# A nanobody against a DUF6922 domain-containing protein

The target is a DUF6922 domain-containing protein from the Parcubacteria group.

Target sequence: MNTNEKGSLPEIFRPILWSYRFEDMDIKKHKQAIIIQAINYGTLEHWRWIDRTYGREEIRKVMQEISSTTLRAHVKKLAFLLFGLAGQQRT

Starting nanobody, numbered sequentially along the chain: QVQLVESGGGVVQTGDSLMLSCTVSGHSISDVAVGWFRQTPRKQREFVAAIIVAFDLTIYGNSVKGRFTVSRDNAKNMVYLRMNSLKPEDTAVYFCAVKLDPLRFDDDPSDFDYWGQGTQVTVSS

Every structure and outcome here is a computed prediction, with no laboratory measurement behind it.

## The charged rim and the CDR3 loop

Incorporating serine 30 to valine and aspartate 31 to leucine is predicted to reduce affinity sharply. In the starting binder, Ser30 makes a backbone hydrogen bond to the target's Arg48, and Asp31 forms a salt bridge with it. Leucine cannot supply that charge, a plausible cost, but this candidate has no reliable pose to inspect.

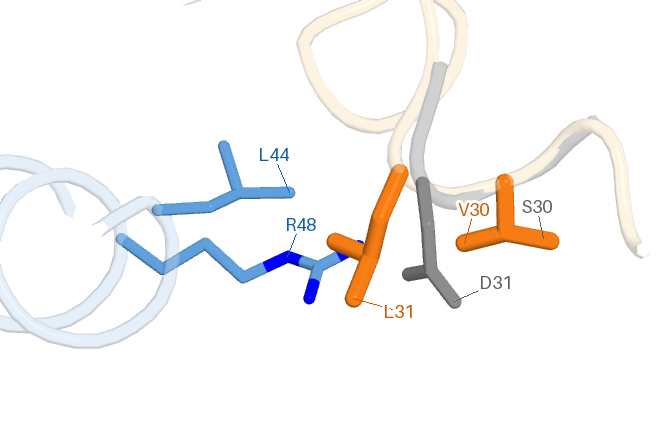
Val30 and Leu31 are laid onto the earlier pose near Leu44 and Arg48, with old side chains gray, new ones orange and target residues blue. Only one of the repeated predictions is pictured each time, with dashes for its possible hydrogen bonds; the text goes by what most predictions agree on, which may be fewer bonds.

Relative to the starting design, leucine 57 to glutamine with aspartate 106 to phenylalanine seems to disfavor complex formation in the model. The binder shifts pose: position 57 leaves the target's Leu81 and Leu82 for Leu44, and position 106 gives up its salt bridge to the target's Lys77 without finding a stable partner.

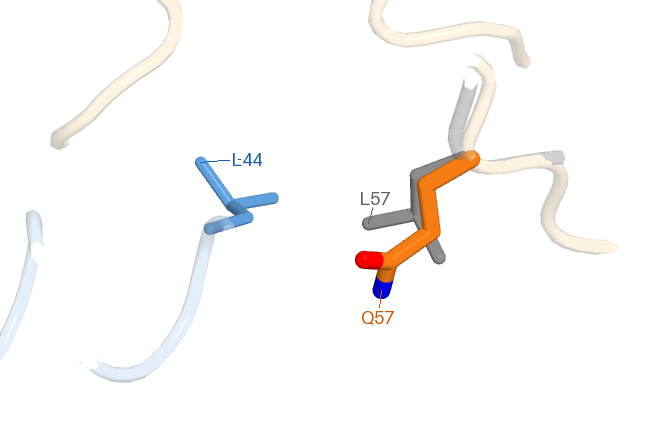
Leucine 57 to glutamine is shown by the target's Leu44, with the old binder laid onto the new pose.

Calculations indicate that leucine 103 to phenylalanine with aspartate 106 to lysine strongly disfavors the complex. Leu103 rests against the target's Thr43, Leu44 and Trp47, where a ring may be too bulky, while Lys106 would face the like-charged target Lys77. No dependable pose emerges, and either substitution could be responsible.

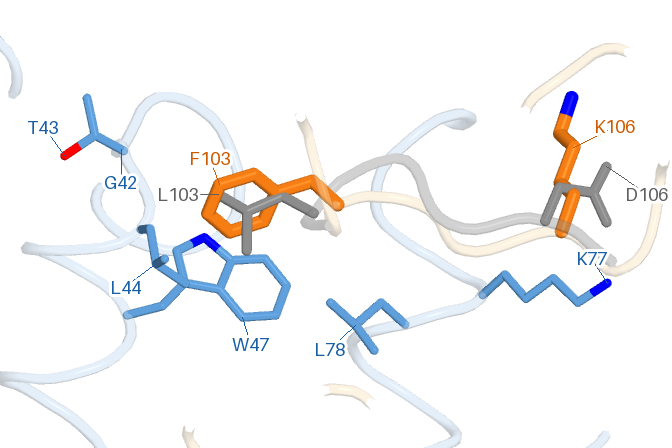
Phe103 and Lys106 are laid onto the earlier pose near the target's Thr43, Leu44, Trp47 and Lys77.

When leucine 103 to aspartate enters the binder alone, predicted affinity falls steeply. The model again finds no convincing placement. Burying a carboxylate against the target's Leu44 and Trp47 would strip away its water with little compensation, so this site probably needs a nonpolar side chain.

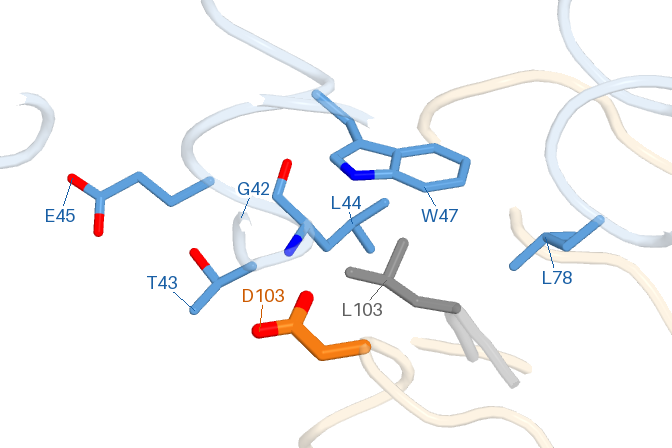
Leucine 103 to aspartate is shown among the target's Thr43, Leu44 and Trp47.

## Both sides of the hydrophobic patch

Incorporating isoleucine 59 to leucine and aspartate 107 to glutamate is expected to boost affinity. Ile59 only grazes the target's Leu81, whereas Leu59 settles against it. The longer Glu107 keeps the salt bridge to the target's Lys77, while the binder's Ala54 loosens from target Leu44. Closer packing may explain the gain, although the two effects are not separated. Both substitutions are carried forward.

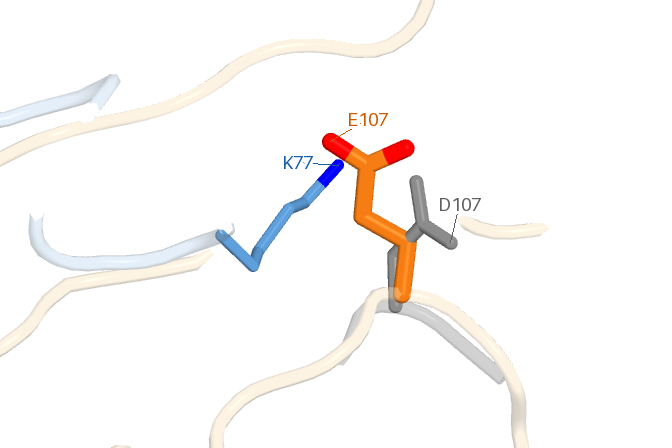
Aspartate 107 to glutamate is shown beside the target's Lys77.

Relative to the best design so far, alanine 54 to valine seems to disfavor the modelled complex. Valine presses on the target's Leu44 and Arg48, which alanine only brushes, but the binder's Ser30 loses its backbone hydrogen bond to Arg48. The extra bulk apparently gains one contact at the expense of a better one.

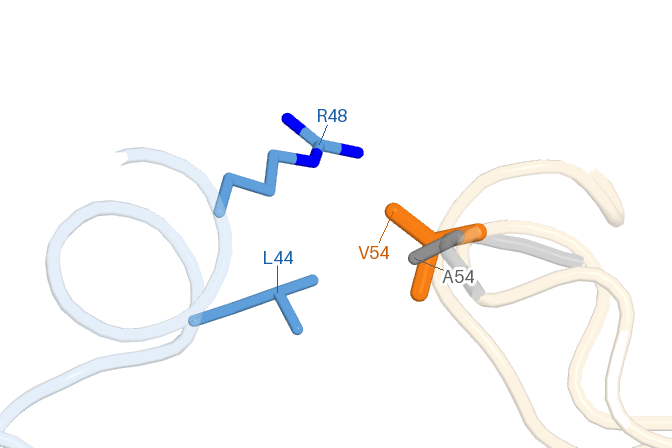
Alanine 54 to valine is shown with the target's Leu44 and Arg48.

Calculations indicate that leucine 103 to isoleucine favors complex formation. Isoleucine meets the same target residues, Thr43, Leu44 and Trp47, and the binder's Ala54 regains its contact with Leu44. With size and hydrophobicity unchanged, branching nearer the backbone presumably gives a better fit. Ile103 is retained.

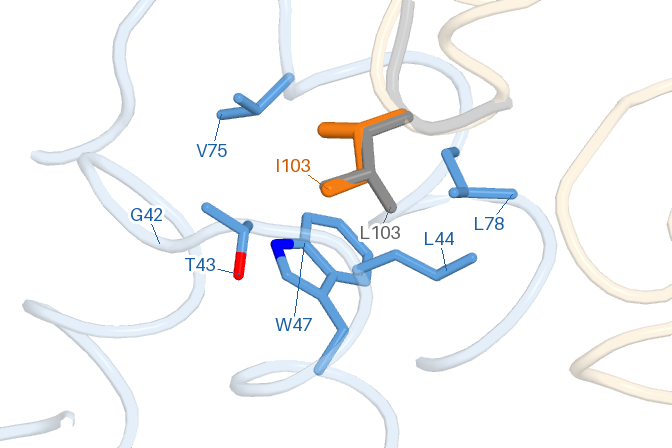
Leucine 103 to isoleucine is shown among the target's Thr43, Leu44, Trp47 and Leu78.

When serine 30 to glutamate and phenylalanine 105 to tryptophan enter the binder, predicted affinity rises. Glu30 keeps the backbone hydrogen bond to the target's Arg48. Phe105 lies against the target's Lys77, and the larger indole reaches Leu81 as well, although the binder's Glu107 loses its packing and salt bridge with Lys77. The wider nonpolar contact or the added negative charge near Arg48 could account for the gain. Both substitutions stay.

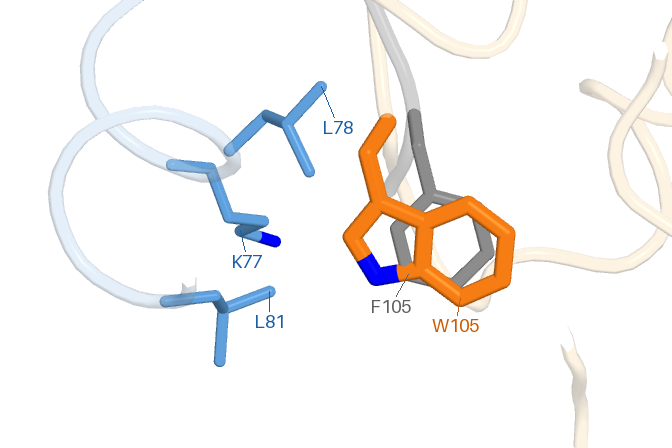
Phenylalanine 105 to tryptophan is shown with the target's Lys77, Leu78 and Leu81.

## CDR2 and the leucine cluster

Incorporating isoleucine 52 to phenylalanine and leucine 57 to methionine is predicted to reduce affinity greatly. Phe52 packs against the target's Leu78, which Ile52 by now scarcely reaches, and Met57 adds target Leu81 to the existing Leu82 contact. The binder's Phe55 also gains target Arg48, but Trp105 loses Leu81. Crowding is possible, yet these contacts do not explain so large a drop.

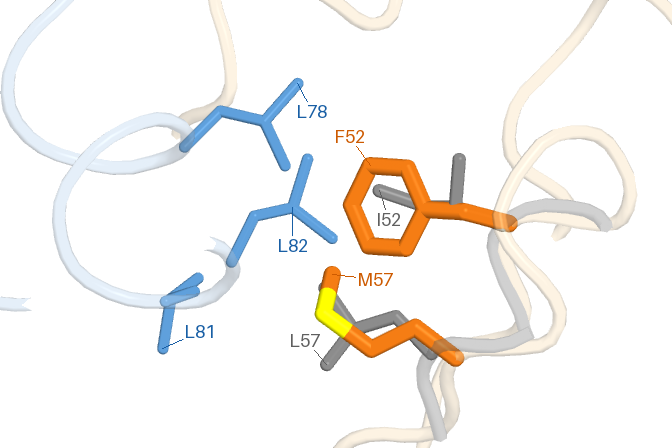
Phe52 and Met57 are shown against the target's Leu78, Leu81 and Leu82.

Relative to the best design so far, leucine 57 to isoleucine with arginine 104 to glycine seems to disfavor predicted binding. Ile57 still meets the target's Leu82, but glycine all but abandons the contact that Arg104 makes with target His74. That lost surface, a more flexible loop or the altered branching at 57 could each contribute.

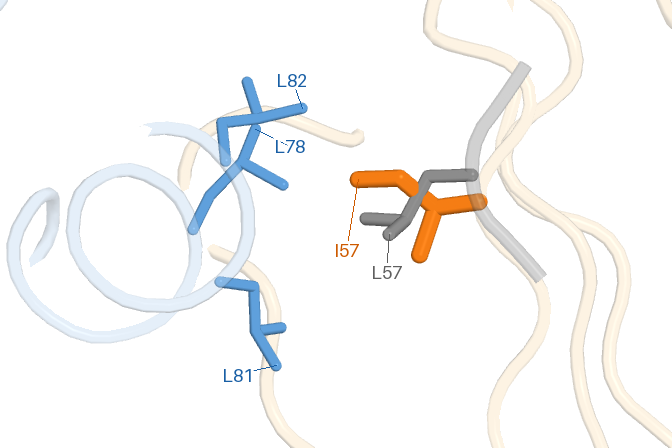
Leucine 57 to isoleucine is shown near the target's Leu78, Leu81 and Leu82.

Calculations indicate that leucine 57 to asparagine with arginine 104 to aspartate strongly disfavors complex formation. The two positions keep their target partners, Leu82 and His74 respectively, so the contacts alone give no explanation. Chemistry may: a polar amide now faces a leucine, and position 104 reverses its charge close to the binder's acidic Asp106 and Glu107.

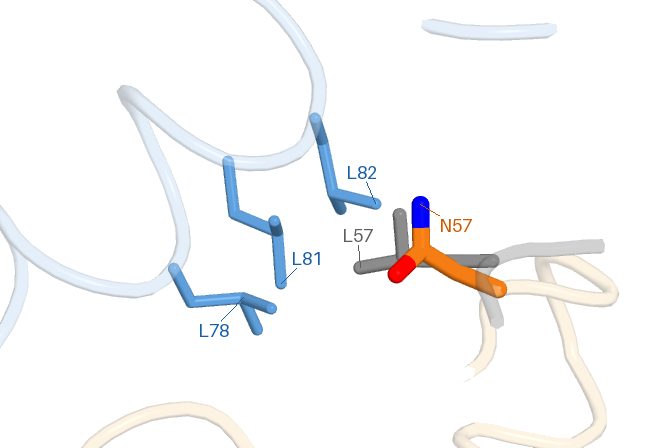
Leucine 57 to asparagine is shown near the target's Leu78, Leu81 and Leu82.

## Around Leu44 and Trp47

When isoleucine 52 to tyrosine and proline 102 to leucine enter the binder, predicted affinity falls steeply. Ile52 sits at the edge of the target's Leu78, and Pro102 rests on target Leu44. The candidate yields no trustworthy pose. Both new side chains are larger, and removing proline may also loosen CDR3.

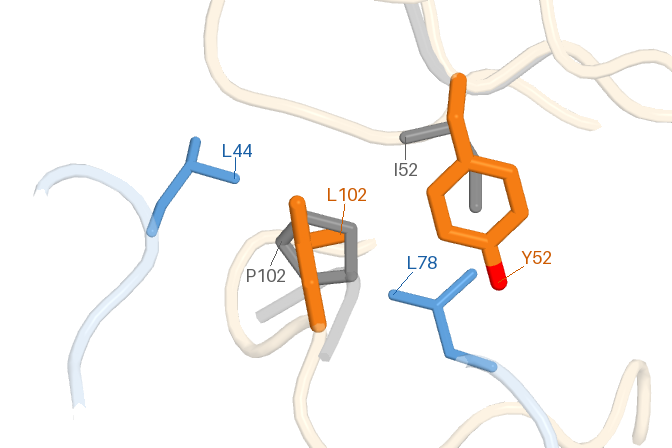
Tyr52 and Leu102 are laid onto the earlier pose near the target's Leu44 and Leu78.

Incorporating phenylalanine 55 to leucine and tryptophan 105 to phenylalanine is expected to reduce affinity markedly. Phe55 spans the target's Leu44, Trp47 and Leu82 and makes a backbone hydrogen bond to Arg56, while Trp105 covers target Lys77 and Leu81. Shrinking both probably leaves these surfaces underfilled, though the model cannot place this candidate with confidence.

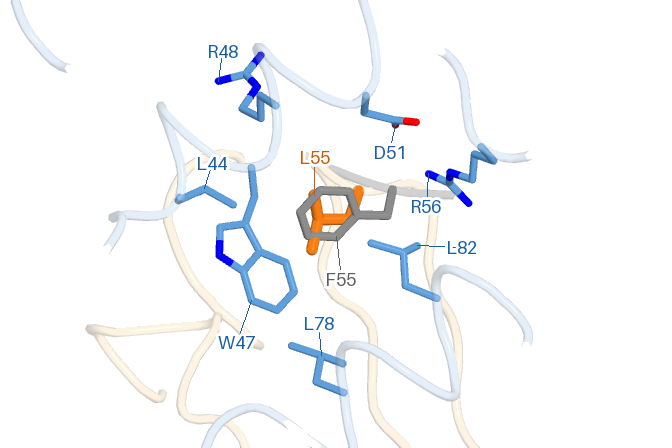
Phenylalanine 55 to leucine is shown among the target's Leu44, Trp47, Arg56 and Leu82.

Relative to the best design so far, leucine 57 to lysine seems to strongly disfavor the modelled complex. Position 57 moves from the target's Leu82 to Leu44. The binder also loses the backbone hydrogen bonds from Glu30 and Phe55 to target Arg48 and Arg56, along with Pro102's contact with Leu44. A charge appears to suit the leucine cluster so poorly that the interface rearranges.

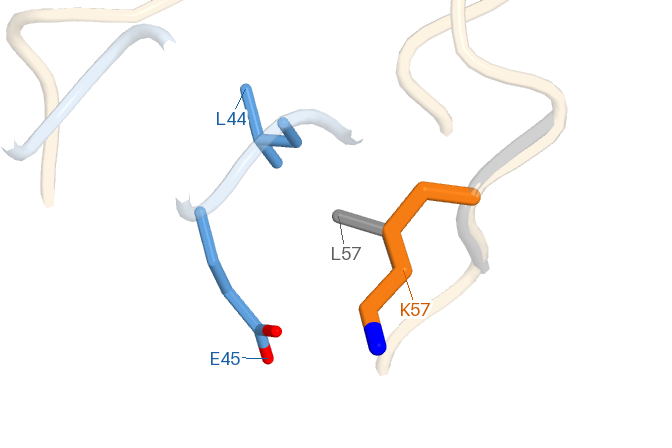
Leucine 57 to lysine is shown by the target's Leu44 and Glu45, with the old binder laid onto the new pose.

Calculations indicate that phenylalanine 55 to tyrosine strongly disfavors complex formation. One added hydroxyl is enough to leave the pose uncertain. The site formed by the target's Leu44, Trp47 and Leu82 probably fits phenylalanine closely, with little room for a polar tip.

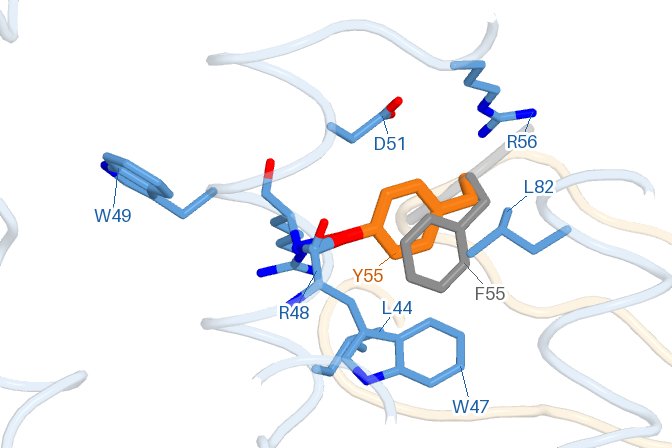
Phenylalanine 55 to tyrosine is shown among the target's Leu44, Trp47, Asp51, Arg56 and Leu82.

When alanine 54 to threonine and proline 102 to tyrosine enter the binder, predicted affinity drops sharply. Thr54 trades alanine's packing on the target's Leu44 and Arg48 for a hydrogen bond to Arg48. Tyr102 extends from target Leu44 to Leu78, but the binder's Asp106 loses its salt bridge to target Lys77. As with Val54, added bulk may disturb a contact elsewhere.

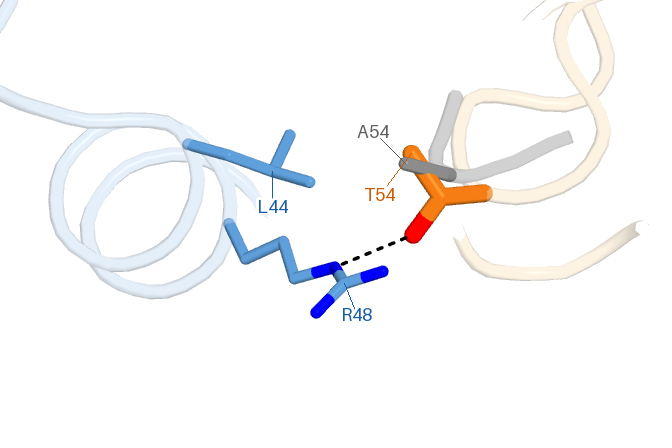
Alanine 54 to threonine is shown with the target's Leu44 and Arg48.

## The interface as a whole

The best design overall carries Glu30, Leu59, Ile103, Trp105 and Glu107. Its interface is confidently modelled, and it is predicted to bind far better than the starting nanobody.

Final sequence: QVQLVESGGGVVQTGDSLMLSCTVSGHSIEDVAVGWFRQTPRKQREFVAAIIVAFDLTLYGNSVKGRFTVSRDNAKNMVYLRMNSLKPEDTAVYFCAVKLDPIRWDEDPSDFDYWGQGTQVTVSS

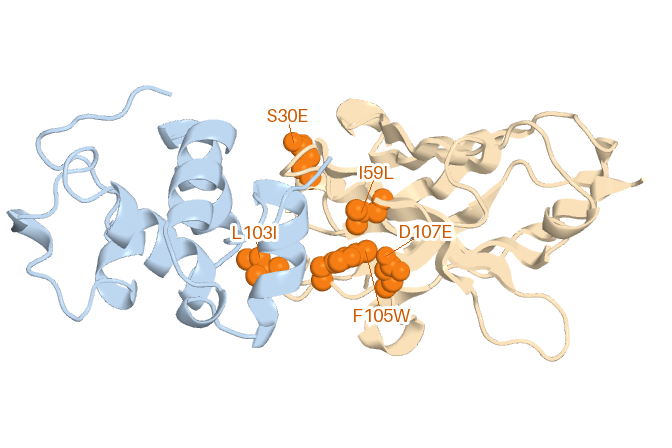
The final complex shows the target in pale blue, the binder in pale orange and the substituted side chains as orange spheres.

The predictions favor a closely fitted nonpolar center. The binder's Phe55 and Ile103 meet the target's Leu44 and Trp47, flanked by the compact Ala54 and Pro102. Binder Leu57 covers target Leu82, while Leu59 and Trp105 share Leu81. At the rim, acidic side chains at binder positions 31 and 106 pair with the target's Arg48 and Lys77, and binder Arg104 lies against target His74. Backbone hydrogen bonds from binder positions 30 and 55 reach target Arg48 and Arg56.

The predictions argue against charge at binder positions 57 and 103, a hydroxyl on the ring at 55, and added bulk at 54. Larger residues at 52 and 102 and loss of the acids at 31 and 106 also fare poorly, though only in paired substitutions. This target appears to reward modest refinements of shape, and extra contacts alone do not ensure better predicted binding.